Side-chain changes in an antibody Fv designed against CbpM

The target is the chaperone modulatory protein CbpM from Alphaproteobacteria.

Target sequence (residues cited without a prefix): MARTLAEVVATTEVAENDVVAWVEQRWVLPSEQDDQWLFDDADVARVSLIQELREDMDVNDDAMPVVLKLLDQVYGLRAALQEMQEAVQSLPEEHRQALQDRVQDVLRRHGQG

Starting Fv (heavy chain H: and light chain L:, each numbered sequentially): VH: QVQLQESGPGLVKPSETLSLTCTVSGFSRPVKKIHWVRQAPGKGLEWLGVILKSGKALYNTPFTSRLTISVDTSKNQFSLKLSSVTAADTAVYYCARYLFLNTDHWGQGTLVTVSS VL: EIVLTQSPDFQSVTPKEKVTITCRASQSQGGDYHWYQQKPDQSPKLLIKHTLILESGIPSRFSGSGSGTDFTLTINSLEAEDAATYYCQQSFAGRLTFGQGTKLEIK

All structures are computed, and each effect comes from comparing predicted interfaces rather than from measurement.

The first trial tests L:R95K against the starting design, which serves as the baseline. If this change is made, the Fv is predicted to bind worse. In CDR-L3, L:R95 hydrogen bonds to the backbone of T11, whereas the lysine variant cannot be placed reliably on the target. Lysine keeps the charge, so arginine's reach or hydrogen-bonding geometry may be what matters. The arginine stays.

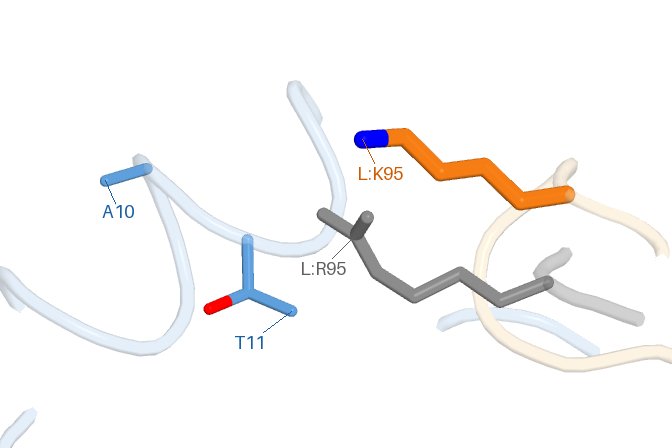
L:R95K beside target A10 and T11, with the old side chain gray, the new one orange and target residues blue. Only one of the repeated predictions is pictured each time, with dashes for its possible hydrogen bonds; the discussion ignores those that don't recur across predictions.

With H:F100K, predicted binding worsens sharply. H:F100 in CDR-H3 rests against L49, L53 and M57 and makes a backbone hydrogen bond to D56. The variant has no dependable docked structure, perhaps because a charge is costly among these nonpolar side chains as the loop sits in this baseline. The change is dropped.

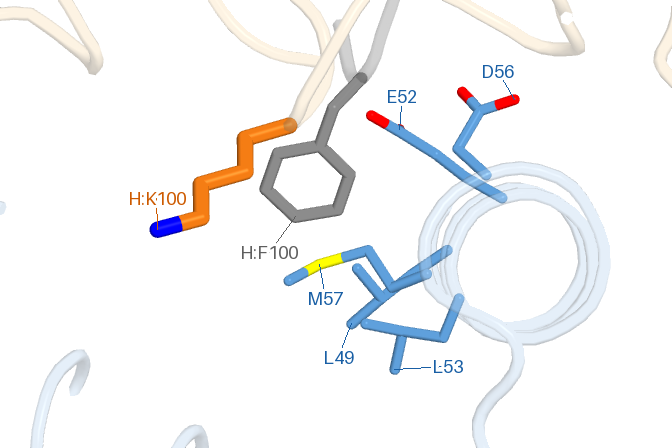
H:F100K with target L49, L53, D56 and M57.

For binding to the target, H:L52F is predicted to be harmful. The CDR-H2 leucine lies against E13, and with phenylalanine the arrangement of the complex becomes uncertain. The ring may be too bulky here, and leucine is retained.

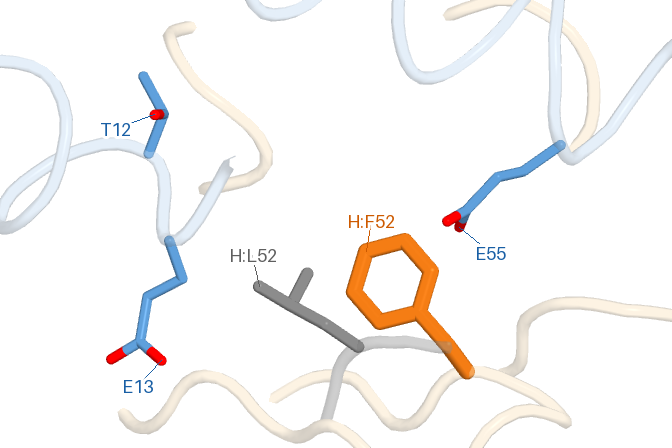
H:L52F with target T12, E13 and E55.

The H:K33R variant outperforms the baseline in the prediction. Lysine at this CDR-H1 position forms a salt bridge with D56 alone, while arginine contacts and pairs with both E52 and D56. Its broad guanidinium group plausibly suits two acids one helical turn apart. Nearby, H:F100 gains L71 but loses M57 and its bond to D56, and H:L101 leaves E52. This variant becomes the baseline.

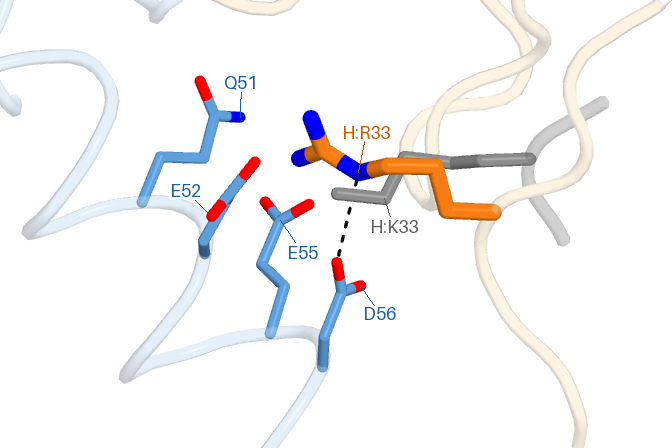
H:K33R with target E52, E55 and D56.

The modelled complex with H:K53S is far tighter than the baseline. In CDR-H2, lysine leans on E55, whereas serine only grazes E55 and D56. Elsewhere, L:G66 gains a backbone hydrogen bond to Q82. A smaller residue may let the Fv settle better, although the contacts do not readily explain so large a gain. H:S53 is carried forward.

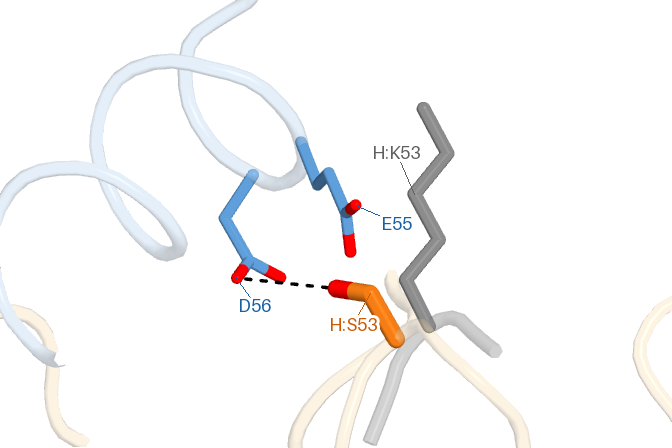
H:K53S with target E55 and D56.

The joint effect of H:S53G, H:R97H and H:F100K on predicted binding is positive. Glycine stays as peripheral as serine, and in CDR-H3 the histidine gives up a faint contact with D56. H:F100, by now against L49 and Y75, becomes a lysine lying along L49 and E52, with the backbone bond to E52 preserved. H:K32 and H:S54 gain hydrogen bonds to E55, and the H:R33 bridge to E52, which had lapsed, returns, while H:L99 loses E52 and M57. Lysine at H:100 was damaging earlier, so its effect appears to depend on its surroundings. No single change can be credited, and all three enter the baseline.

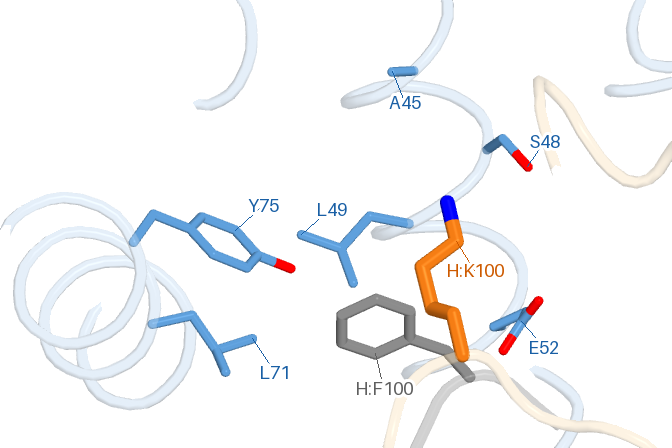
H:F100K with target L49, E52, L71 and Y75.

If H:S54R, H:K56H and L:A93L are made together, the Fv is expected to bind far worse. Locally, each looks reasonable: in CDR-H2, H:R54 trades a backbone bond to E55 for a salt bridge and H:H56 adds a hydrogen bond to E13, while L:L93 in CDR-L3 meets V44. However, H:R33 loses its bridge to E52, H:L58 leaves E13 and H:L101 leaves M57. The added bulk may shift the wider interface, and the set is discarded.

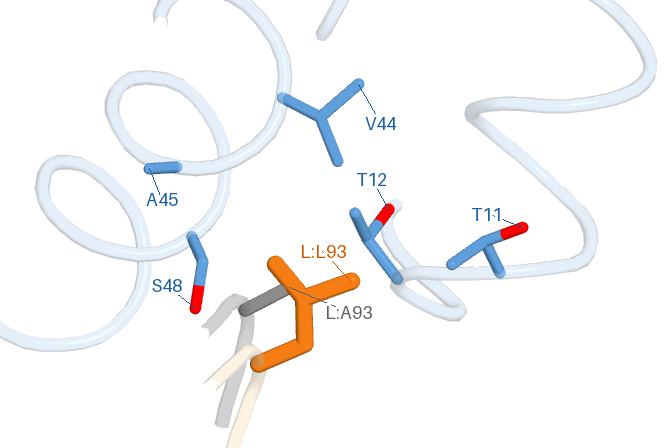
L:A93L with target T11, T12, V44 and S48.

Computed binding with H:R33Y, H:L58V and L:L52Y worsens greatly. In the baseline, H:R33 pairs with E52 and D56, H:L58 in CDR-H2 touches E13, and L:L52 in CDR-L2 nestles among L81, Q82 and L107. The variant yields no trustworthy complex. Loss of the arginine's charge is a likely contributor, though this trial cannot isolate it. The baseline stands.

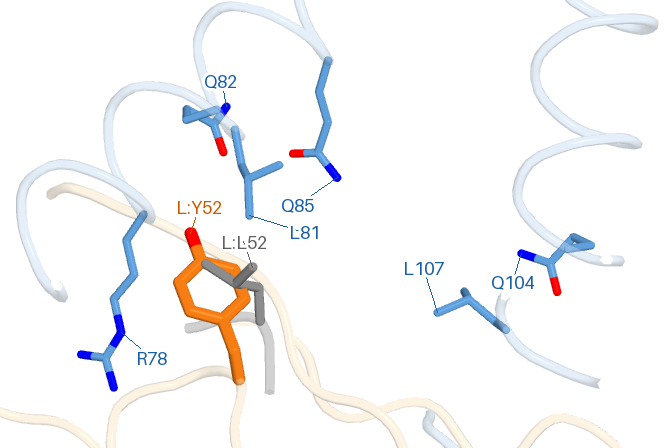
L:L52Y with target L81, Q82 and L107.

For predicted binding, L:S56G is essentially inconsequential. Glycine removes the CDR-L2 serine's contact with Q112, which therefore seems dispensable. The H:R33 bridge to E52 also disappears, suggesting that its loss alone need not be costly. The change is not adopted.

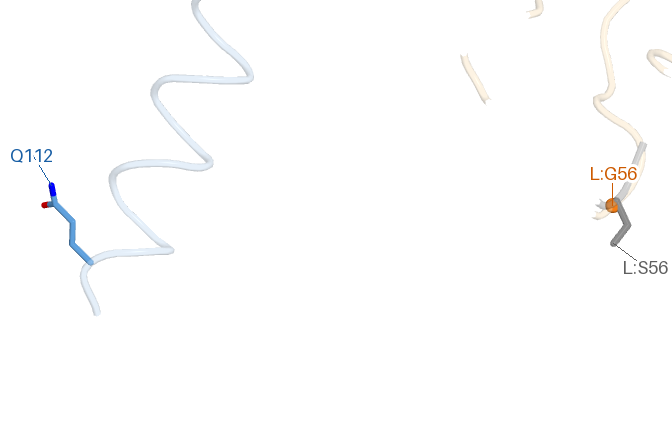
L:S56G with target Q112.

The set H:R33H, H:K100N and L:I53Y is predicted to underperform the baseline by a wide margin. Histidine hydrogen bonds to D56 but forms neither salt bridge, and asparagine keeps only the backbone bond to E52. L:Y53 in CDR-L2 gains a firmer contact with R78, while H:R29 and H:L101 lose M57 and H:S54 loses its bond to E55. A weaker hold on the acidic helix probably outweighs the gain, and none of the changes is kept.

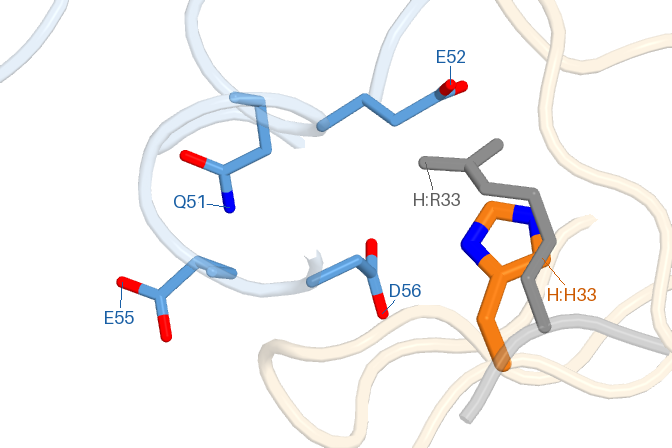
H:R33H with target E52, E55 and D56.

The H:K100V variant is modelled to bind about as tightly as the baseline. Valine preserves both the backbone bond and the packing with E52, and neighbouring H:L101 takes over the contact with L49. A positive charge at H:100 thus appears unnecessary, although the baseline keeps its lysine.

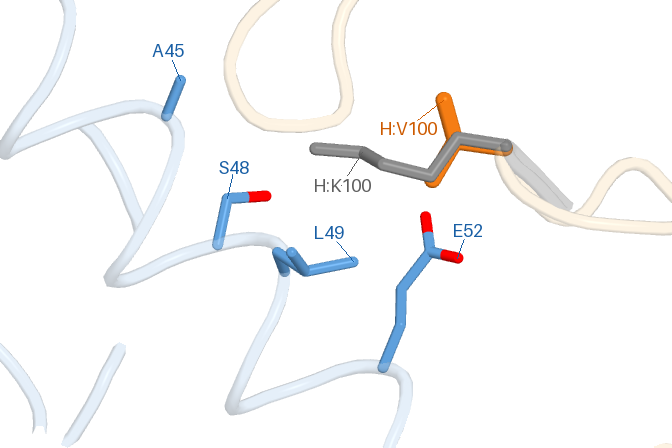
H:K100V with target S48, L49 and E52.

The computed effect of L:F92L on binding is negative. The CDR-L3 phenylalanine spans D41, V44 and A45, whereas leucine reaches only A45. H:K100 also loses L49, and H:R33 its bridge to E52. A broad ring seems to cover this helical surface better, and it is retained.

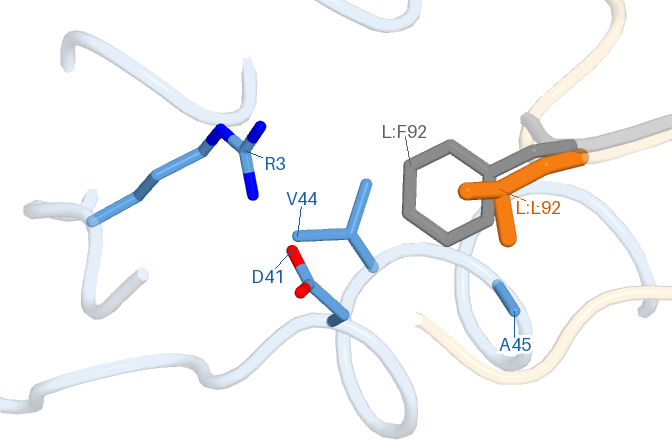
L:F92L with target D41, V44 and A45.

If H:R33Y, H:L99R and L:L52F are combined, the Fv is predicted to bind much worse. Tyrosine touches D56 without pairing with either acid, and H:R99 in CDR-H3 only brushes the target where leucine sat against D56. L:F52 keeps the leucine's partners and adds R78 and a backbone bond to Q104, but heavy-chain contacts with L49, E55 and M57 are lost. Extra light-chain contact apparently cannot offset the heavy-chain losses, and the baseline is unchanged.

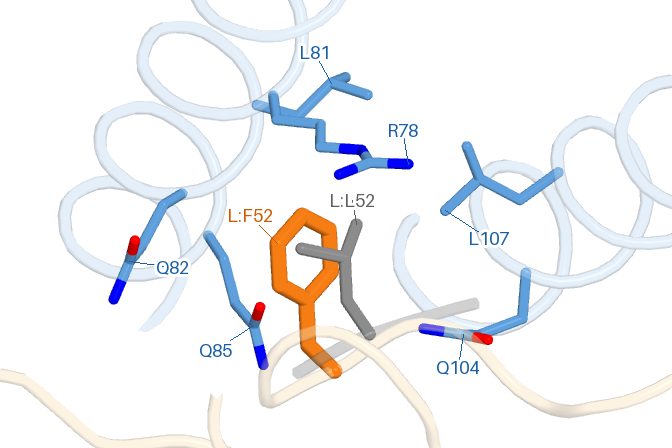
L:L52F with target R78, L81, Q82, Q104 and L107.

With H:R33G alone, modelled binding worsens steeply. Glycine forms no salt bridges and scarcely reaches D56. Hydrogen bonds also vanish between H:S54 and E55, L:G94 and S48, and L:R95 and T11. This trial isolates the arginine and suggests that it helps position both chains, so it stays.

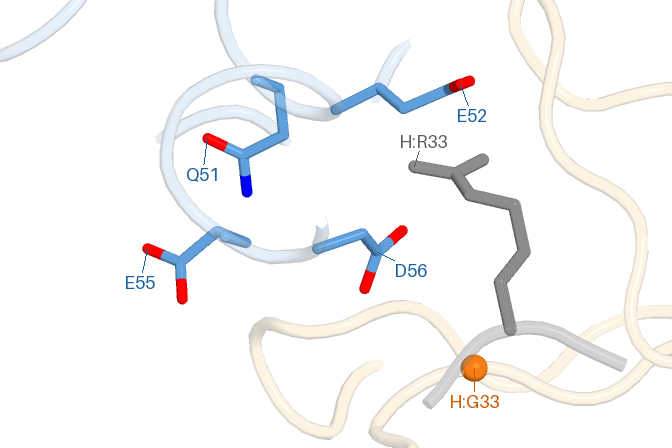
H:R33G with target E52, E55 and D56.

For binding, the combination of H:R33E, H:S54N and H:L101W is predicted to be very harmful. The original residues engage E52 and D56, E55, and M57 and L71, respectively, and no reliable placement emerges for their replacements. Glutamate may be repelled by the acids, and tryptophan may crowd the CDR-H3 leucine's site, but these effects cannot be separated. All three are dropped.

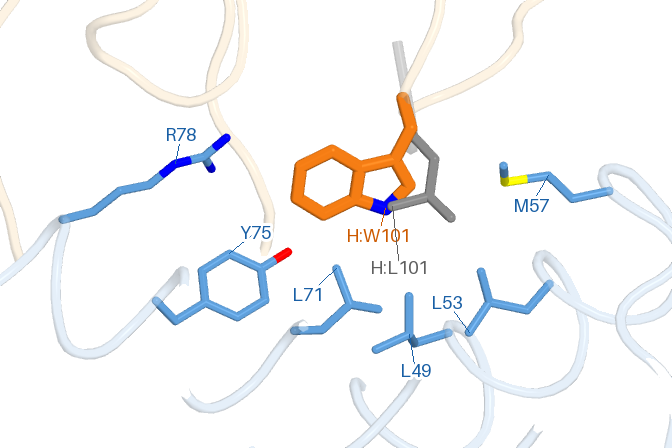
H:L101W with target L49, L53, M57 and L71.

The set L:S56L, L:A93S and L:R95H falls short of the baseline in predicted binding. L:L56 only skims Q112, L:S93 remains as marginal as alanine, and L:H95 loses the hydrogen bond to T11. The L:G94 bond to S48 and the contacts of H:R29 and H:L101 with M57 go too. The result fits a preference for arginine at L:95 without isolating it, and the set is not kept.

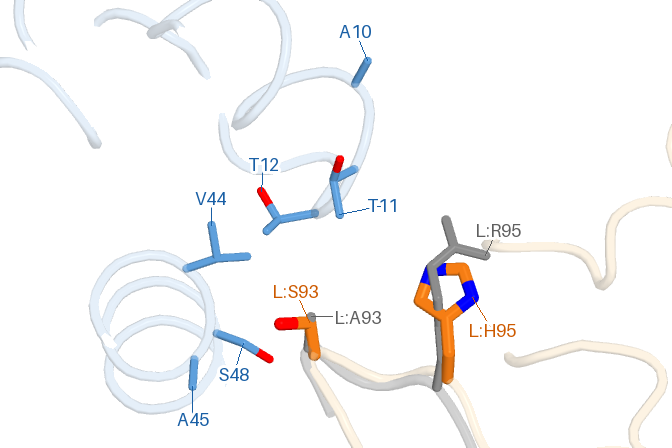
L:A93S and L:R95H with target T11, V44, A45 and S48.

The complex with H:K32N, H:L58Y and L:L54N is expected to be far weaker than the baseline. Beforehand, H:K32 in CDR-H1 bonds to the backbone of E55, H:L58 lies against E13, and L:L54 in CDR-L2 sits at the fringe of Q104 and R108. The variant's binding mode is too uncertain to reveal a cause, and the baseline remains.

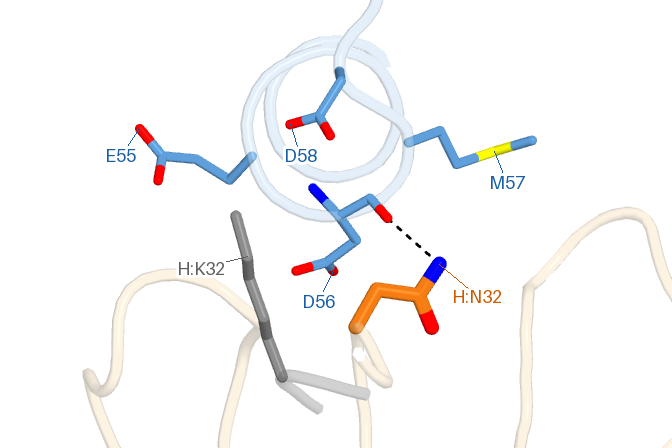
H:K32N with target E55, D56, M57 and D58.

The best design overall carries H:K33R, H:K53G, H:R97H and H:F100K, and is predicted to bind far better than the start.

Final Fv: VH: QVQLQESGPGLVKPSETLSLTCTVSGFSRPVKRIHWVRQAPGKGLEWLGVILGSGKALYNTPFTSRLTISVDTSKNQFSLKLSSVTAADTAVYYCAHYLKLNTDHWGQGTLVTVSS VL: EIVLTQSPDFQSVTPKEKVTITCRASQSQGGDYHWYQQKPDQSPKLLIKHTLILESGIPSRFSGSGSGTDFTLTINSLEAEDAATYYCQQSFAGRLTFGQGTKLEIK

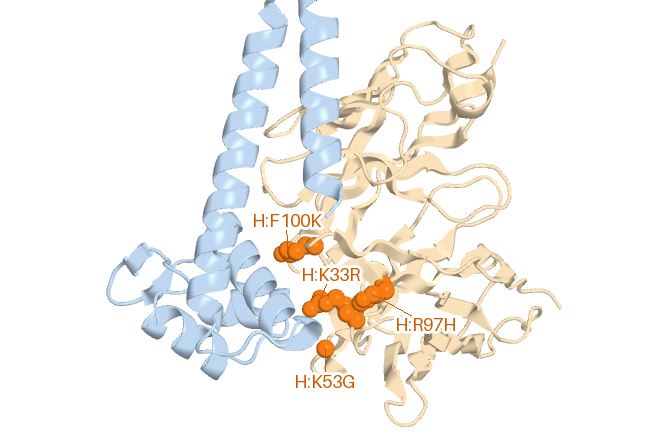
The whole final complex, with the target pale blue, the binder pale orange and side chains that differ from the start as orange spheres.

Against CbpM, the predictions favor above all an arginine at H:33, facing E52 and D56. They also favor a small residue, serine or glycine, at H:53, with H:K32 and H:S54 hydrogen bonding to E55. H:R29 pairs with D58, and H:L101 covers M57 and L71. In the final setting, H:100 accepts lysine or valine, both of which keep the backbone bond to E52. On the light chain, the preferred residues are phenylalanine at L:92, across D41, V44 and A45, and arginine at L:95, reaching the backbone of T11.

The predictions argue against replacing H:R33, putting phenylalanine at H:52, or treating lysine and arginine as interchangeable. They also disfavor sets of changes that add local contacts while loosening the hold on the target's helix from E52 to M57.